Interviewer: What is the target?

Designer: It is a DUF4116 domain-containing protein from Chaetoceros debilis, and the sequence used here may be just one domain of it.

Interviewer: The target sequence is: MDQSHWSDEKKEIIRKLSIGEKILYDLPKKLKADKDVVMAAVTQDGGALEYATEKLKGDREVVLAAVTQNGRALKYAAEELKGDREFMLAAVTQDVRALEYAAEELKGDREFVLAAMNLNGWDHQSDWKDEKKEIIRKLSIGEN

The starting design, a minibinder of 63 residues, is: SPPTWKDVYDAFAEMPIKAQDILDATGGSEAGQRRIRRLRRRYNRRIRRLLRRVYKLEREAAQ

Predicted structure:
């Protein structure tokens, strides 16, 4: 339904981007600012996010699509997204390589670090659950 | 110097990224999976030590 607004030229460009016959870098500036065009490009190649406008590098939907294709695409995302706890947890869920690009303040944030560890299947490694309990038990000696 | 939550993050994050790189490079072969298991054991010990130290410092700071 959203496609009903696309010109024949835009439809053809999106088709070519979707199969890799065109790359976002080669397109006119106007099309690099077009969300539908950039969405098609990053879905096929997450690295195409590099050539999107700054506005679209801050667009949660665009960046998540890029990260779903390749978590390292996050290096091109706006800094505000890399510092956003909820966004970064969603990104890490899509591709664990997103962990590399979290803002420094998140890497030092207790709640973010613990949440990221849980999301990466740390709880699915049974020894981690037991070790987490043991660490907490030892540090809590004397609470009761 | 005292450990920080960033030290925990850096130690934790390195393991799953390296494991994924090993999986990609080896196609999930038996040798690759053995490398990943060794990696996990090494990192689990390191992460456990860091968590104990960081949590202890937090308890001491709250007294």
């Amino acid at each position: 339904m959203d496609q009903s607004h696309w010109s024949d030229e835009k439809k053809e460009i999106i088709r070519k981007l979707s199969i890799g016959e065109k790359i976002l870098y080669d397109l006119p500036k106007k099309l690099k600012a077009d969300k539908d065009v950039v969405m098609a490009a990053v879905t096929q190649d997450g690295g195409a996010l590099e050539y999107a406008t700054e506005k679209l590098k801050g667009d949660r939907e665009v960046v998540l699509a890029a990260v779903t294709q390749n978590g390292r695409a996050l290096k091109y995302a706006a800094e505000e997204l890399k510092g956003d706890r909820e966004f970064m947890l969603a990104a890490v869920t899509q591709d664990v390589r997103a962990l590399e690009y979290a803002a420094e303040e998140l890497k030092g944030d207790r709640e973010f670090v613990l949440a990221a560890m849980n999301l990466n299947g740390w709880d699915h490694q049974s020894d981690w659950k037991d070790e987490k309990k043991e660490i907490i038990r030892k540090l809590s000696i004397g609470e009761n | 110097s005292p450990p920080t939550w960033k030290d925990v993050y850096d130690a934790f994050a390195e393991m799953p990224i390296k494991a994924q790189d090993i999986l990609d490079a080896t196609g999930g072969s038996e040798a690759g999976q053995r490398r990943i298991r060794r990696l996990r054991r090494r990192y689990n010990r390191r992460i456990r030590r860091l968590l104990r130290r960081v949590y202890k410092l937090e308890r001491e700071a709250a007294q």

Where do the two meet?

Designer: On a mostly helical surface in the C-terminal half of the target. The binder's first helix lies along a hydrophobic stretch that includes target L99, V113 and M117, with charged residues such as R97 and E104 around it. Its second helix runs past target W122 and W128 toward L139. All the structures and binding effects discussed here come from computer modelling, and none is measured.

Interviewer: The first round makes the binder mutation W5I. What happens?

Designer: The variant is predicted to bind far worse. In the parent sequence, meaning the best design so far, W5 rests against target G108, R110, V113 and L114. With isoleucine, the model cannot place the binder reliably. Isoleucine is hydrophobic too, so the likely problem is size and shape: it cannot cover the area of a flat indole ring.

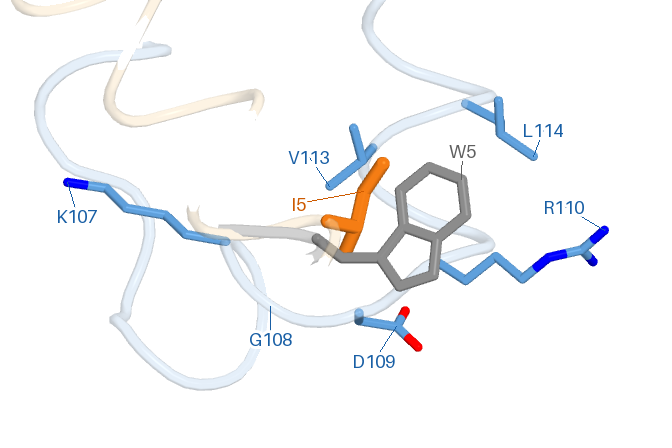
W5I, with the old side chain in gray, the new one in orange and target residues, including G108, R110, V113 and L114, in blue. Throughout, dashed lines are the polar contacts of just the one model drawn; the description keeps to bonds found in a majority of the models.

Interviewer: What about A19S, also in the first helix?

Designer: Predicted binding is essentially unchanged. Neither alanine nor serine makes a lasting contact with the target, so the added hydroxyl has no partner there. The parent keeps A19.

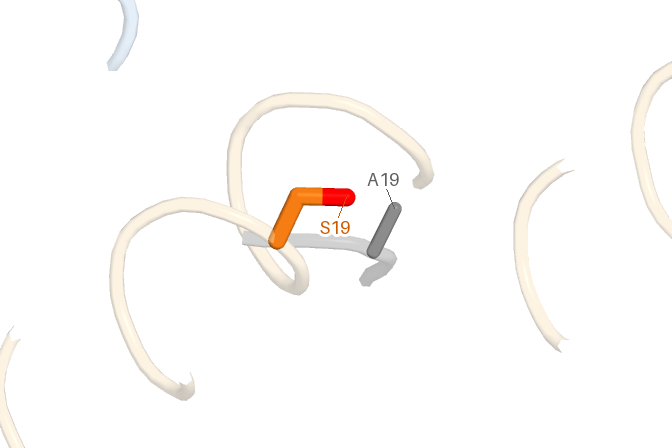
A19S, with no target residue near enough to be drawn.

Interviewer: And R59F, toward the end of the second helix?

Designer: This one is predicted to bind better, and it becomes the parent sequence. The arginine lies against target L139 and hydrogen-bonds to its backbone. Phenylalanine gives up that bond but touches both I136 and L139, and a nonpolar ring plausibly suits those aliphatic side chains better than a charged group does.

Other contacts shift too. Binder Y55 moves from target L139 to W128, binder R48 meets W122, and binder V8 reaches M117, so the gain may not be purely local.

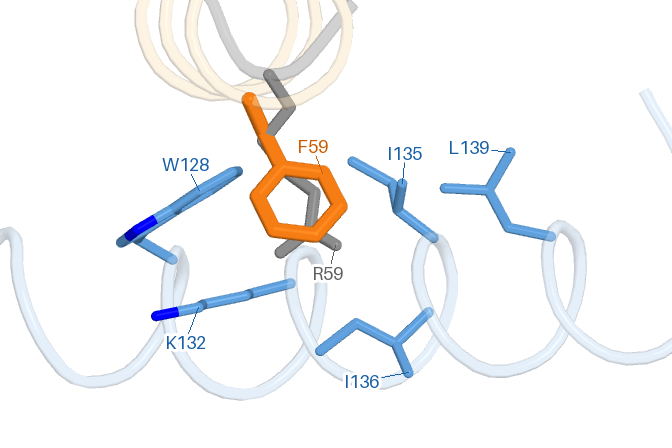
R59F beside target W128, K132, I135, I136 and L139.

Interviewer: Back on the first helix, how does F12Y fare?

Designer: It leaves predicted binding about where it was. F12 sits among target L99, A116, M117, N120 and W122. Tyrosine holds on to L99, M117 and W122 and adds a hydrogen bond to the M117 backbone, while binder I17 and D21 lose touch with target R97. The gains and losses may simply cancel, and F12 stays.

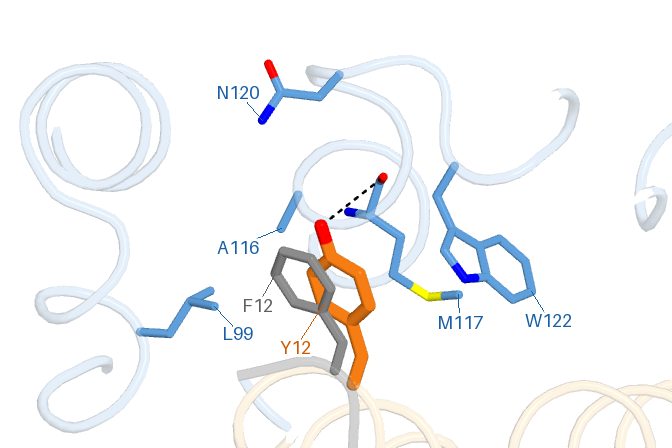
F12Y among target L99, A116, M117, N120 and W122.

Interviewer: What does W5T do?

Designer: It is predicted to destabilize the complex severely, and again no dependable binding arrangement emerges. Threonine is small and partly polar, and would leave much of the surface from target G108 to L114 uncovered. Two β-branched replacements with different polarity fare alike, which suggests that the breadth of the tryptophan is what matters.

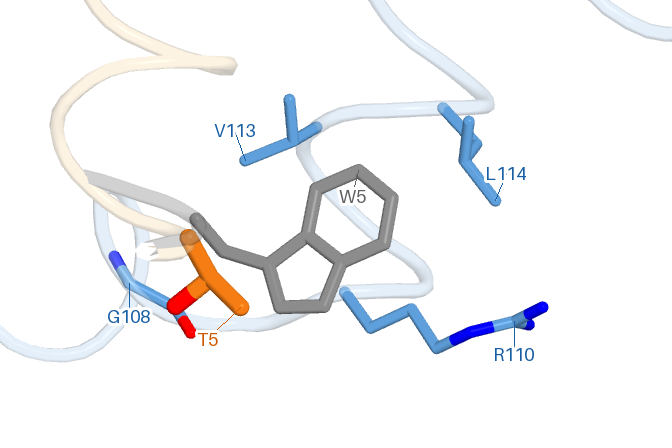
W5T near target G108, R110, V113 and L114.

Interviewer: And if the mutation is F12L?

Designer: Predicted binding is reduced. Leucine still reaches target L99, A116, M117 and N120, but not W122. Farther along the helix, binder I17 and Q20 come away from target R97, and binder D21 loses its salt bridge to R72. Since tyrosine is tolerated and leucine is not, I infer that an aromatic ring fills this space better and helps seat the helix.

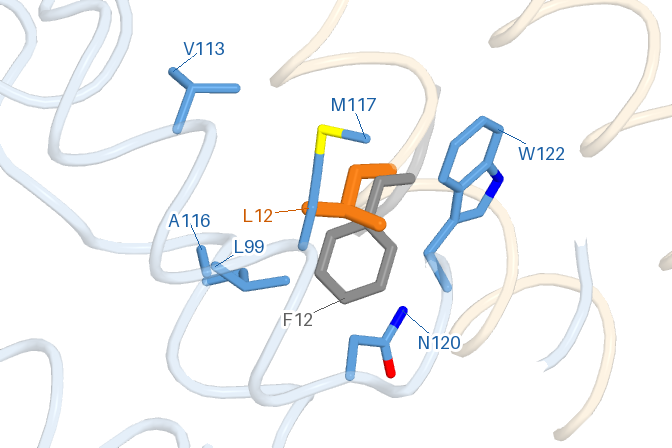
F12L with target L99, V113, A116, M117, N120 and W122.

Interviewer: What comes of N44Y, in the second helix?

Designer: There is no real change in predicted binding. In the current parent, N44 touches target W122 and hydrogen-bonds to it. Tyrosine stays against W122 but makes its hydrogen bond with target Q125, which it also rests on. Binder F12 loses contact with W122 at no net cost, so that contact alone may not explain the leucine result. N44 is retained.

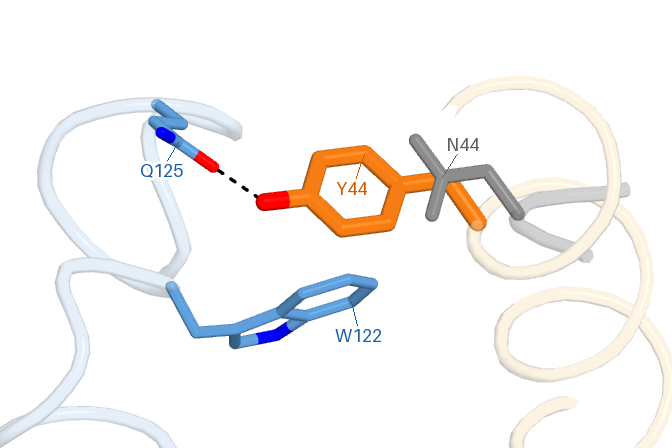
N44Y next to target W122 and Q125.

Interviewer: How about P16Q?

Designer: It is predicted to stabilize the complex, and it joins R59F in the parent sequence. Proline touches only target V96, whereas the longer glutamine reaches L99 as well. Binder F12 lets go of target N120 in the process.

Proline also lacks the amide hydrogen that a helical backbone uses for hydrogen bonding, so replacing it may let the first helix settle more regularly. Either effect could contribute, and this mutation does not separate them.

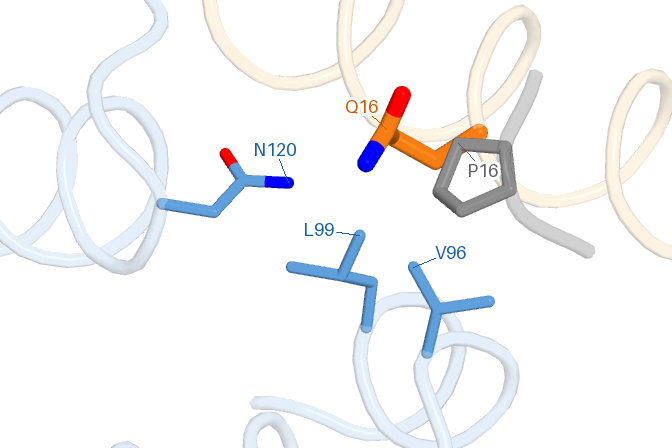
P16Q alongside target V96, L99 and N120.

Interviewer: What is the effect of Y9D?

Designer: Predicted binding drops sharply. Binder Y9 lies against target L99, K107, F112 and V113, and hydrogen-bonds to the L99 backbone. With aspartate, the model finds no convincing way to dock the binder. The mutation removes a large ring and brings a negative charge to a mostly nonpolar spot, and both are probably costly.

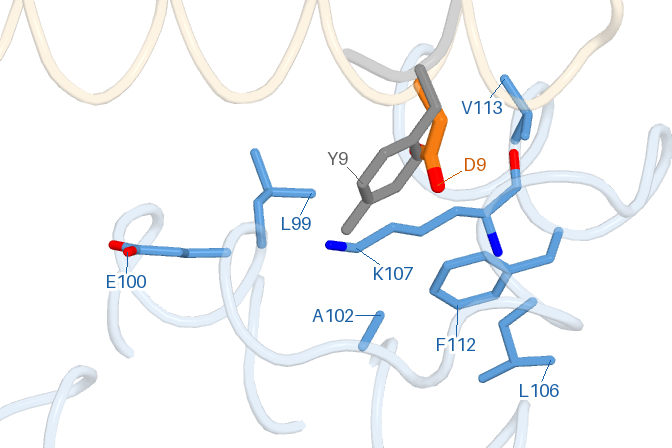
Y9D near target L99, E100, A102, K107, F112 and V113.

Interviewer: And I17L?

Designer: The two are predicted to bind about equally well. Either side chain leans on target R97, and no other contact changes. The position seems indifferent to where the side chain branches, and isoleucine remains.

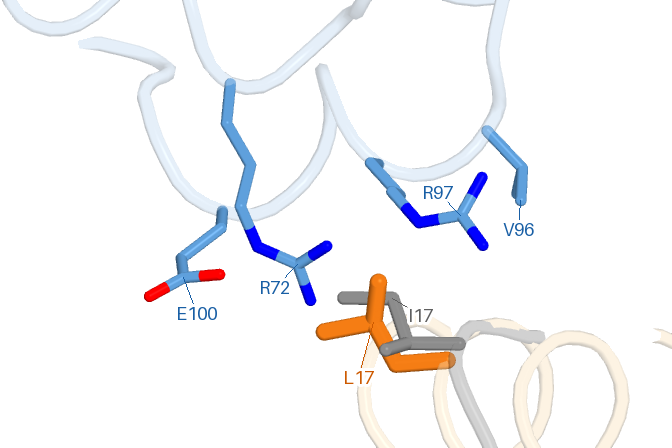
I17L with target R72, V96, R97 and E100.

Interviewer: What happens with Y9A?

Designer: It is predicted to bind worse, though the drop is smaller than with aspartate. Alanine keeps only the contact with target V113 and cannot reproduce the tyrosine's hydrogen bond. Binder F12 and Q16 also lose target L99. Binder K6 gives up its salt bridge to target E104 and comes close to the like-charged K107, while a new bridge from binder D10 to K107 does not make up the difference.

Taken together, the two substitutions suggest that losing the tyrosine is harmful in itself, and that putting a charge in its place adds to the harm.

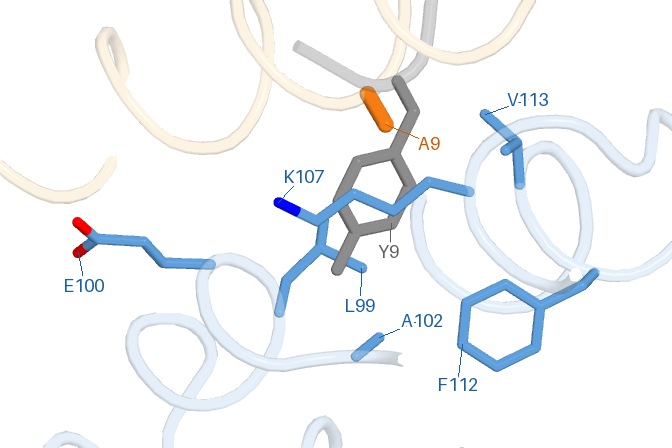
Y9A near target L99, E100, A102, K107, F112 and V113.

Interviewer: What about its neighbor, with V8A?

Designer: Predicted binding holds steady. Valine touches target V113 and M117, and alanine makes no consistent contact at all. Those target residues are also covered by the binder's aromatic side chains, which may be why the valine is dispensable. With nothing gained, the parent keeps V8.

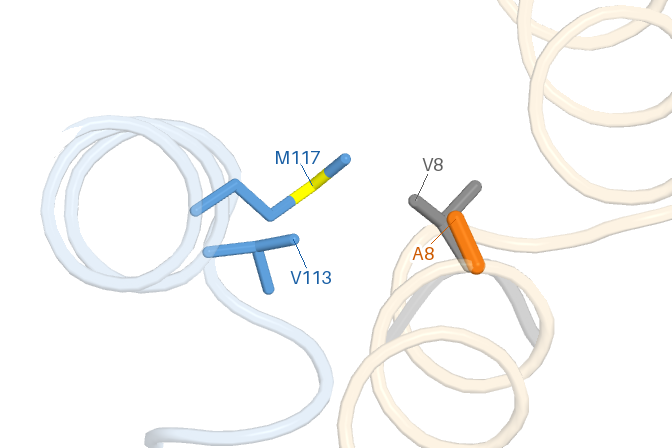
V8A beside target V113 and M117.

Interviewer: How does E58D turn out?

Designer: It makes no appreciable difference to predicted binding. Glutamate and the shorter aspartate both form a salt bridge with target R110, whose long, flexible side chain can presumably accommodate either. Both are acids, so this does not show whether the bridge itself is needed. E58 stays.

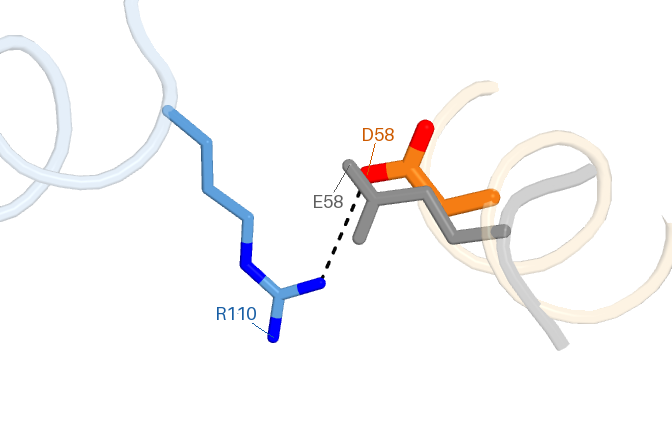
E58D and target R110.

Interviewer: F12Y comes up again, now with Q16 in the parent. What is the result?

Designer: Once more, predicted binding is unchanged. Tyrosine retains target L99, M117 and W122 and loses A116, this time without the hydrogen bond to M117. Binder R52 also packs less closely with target E131. Getting the same outcome with and without that bond suggests that the ring matters and the hydroxyl adds little. Phenylalanine remains.

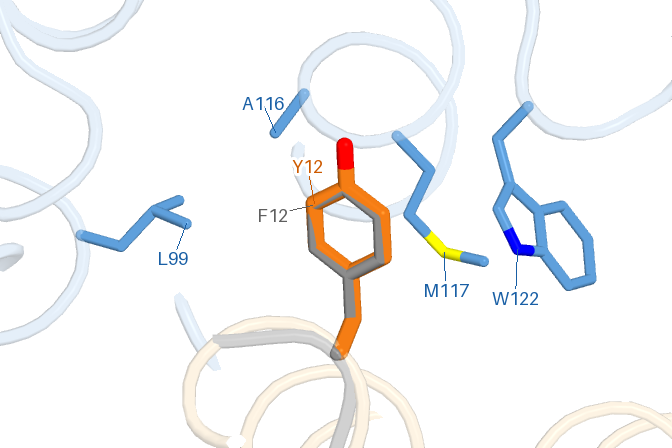
F12Y with target L99, A116, M117 and W122.

Interviewer: And K6A?

Designer: The variant is predicted to bind much as the parent does, so it is not adopted. Lysine forms a salt bridge with target E104 and touches K107. Alanine loses the bridge but stays against K107, with a hydrogen bond between their backbones. Salt bridges at the edge of an interface compete with water and often contribute little, which may be the case here.

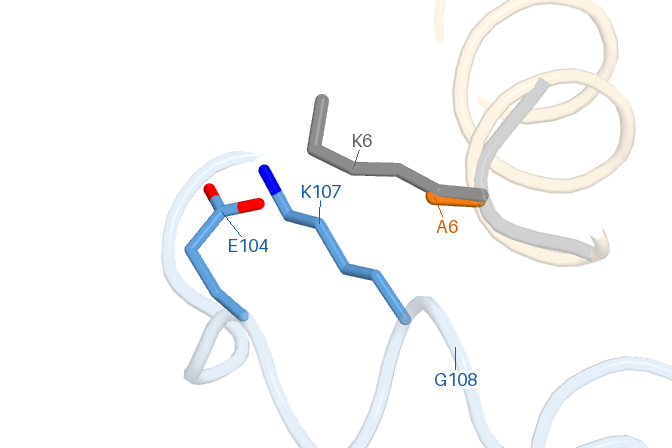
K6A near target E104, K107 and G108.

Interviewer: What does A13L bring?

Designer: It is predicted to destabilize the complex. Alanine sits against target L99, and leucine touches E100 as well. Binder F12 picks up target V96 and N120, but Q16 loses L99, I17 loses R97, and the bridge from K6 to E104 breaks. My reading is that the bulkier side chain nudges the helix out of its close fit, so extra contact at one position is paid for at others.

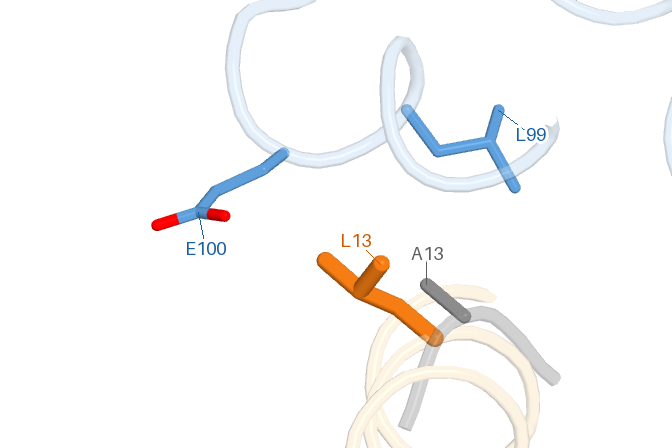
A13L against target L99 and E100.

Interviewer: And L51Y, in the second helix?

Designer: Predicted binding is about the same, and the parent keeps leucine. L51 touches target W122 and W128, while tyrosine touches L114, W128 and K132. Binder R48 exchanges its polar partners, target S126 and E131, for Q125 and D127, and binder Y55 shifts from W128 to I136. This part of the interface appears able to rearrange with little net effect.

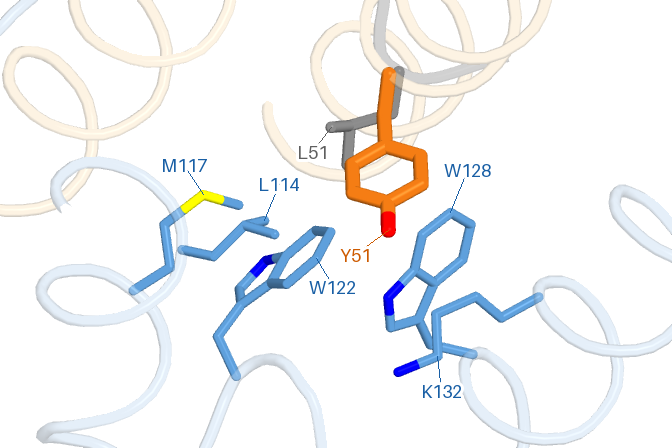
L51Y among target L114, M117, W122, W128 and K132.

Interviewer: Which design comes out best overall?

Designer: The one carrying P16Q/R59F. It is predicted to bind far better than the starting design, and its interface is modelled with confidence. Its sequence is: SPPTWKDVYDAFAEMQIKAQDILDATGGSEAGQRRIRRLRRRYNRRIRRLLRRVYKLEFEAAQ

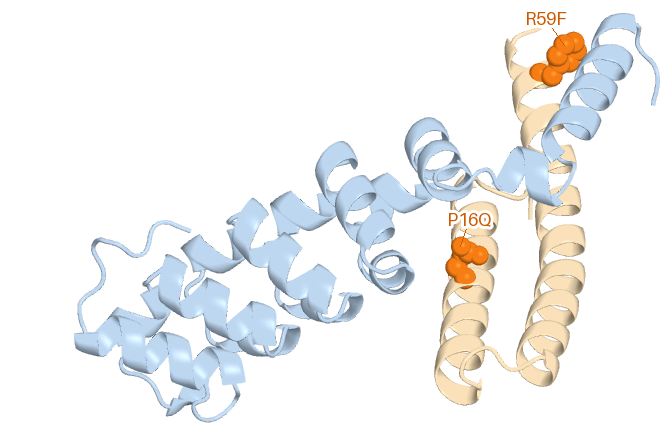
The whole final complex, with the target in pale blue, the binder in pale orange and the side chains changed by P16Q/R59F as orange spheres.

Interviewer: So what does this target want from a binder?

Designer: The predictions favor a row of aromatic side chains on the binder's first helix. Position 5 suits a tryptophan spread over target G108, R110, V113 and L114. Position 9 suits a tyrosine that meets L99, F112 and V113 and bonds to the L99 backbone. Position 12 takes phenylalanine or tyrosine between L99, M117 and W122. Beyond these, the predictions favor a small residue at 13, glutamine over proline at 16, and phenylalanine over arginine at 59, near target L139.

Binder positions 6, 8, 17, 19, 44, 51 and 58 tolerate the substitutions tried, without gaining from them. The changes to avoid, going by the predictions, are smaller nonaromatic side chains at 5, 9 or 12, a negative charge at 9, and added bulk at 13.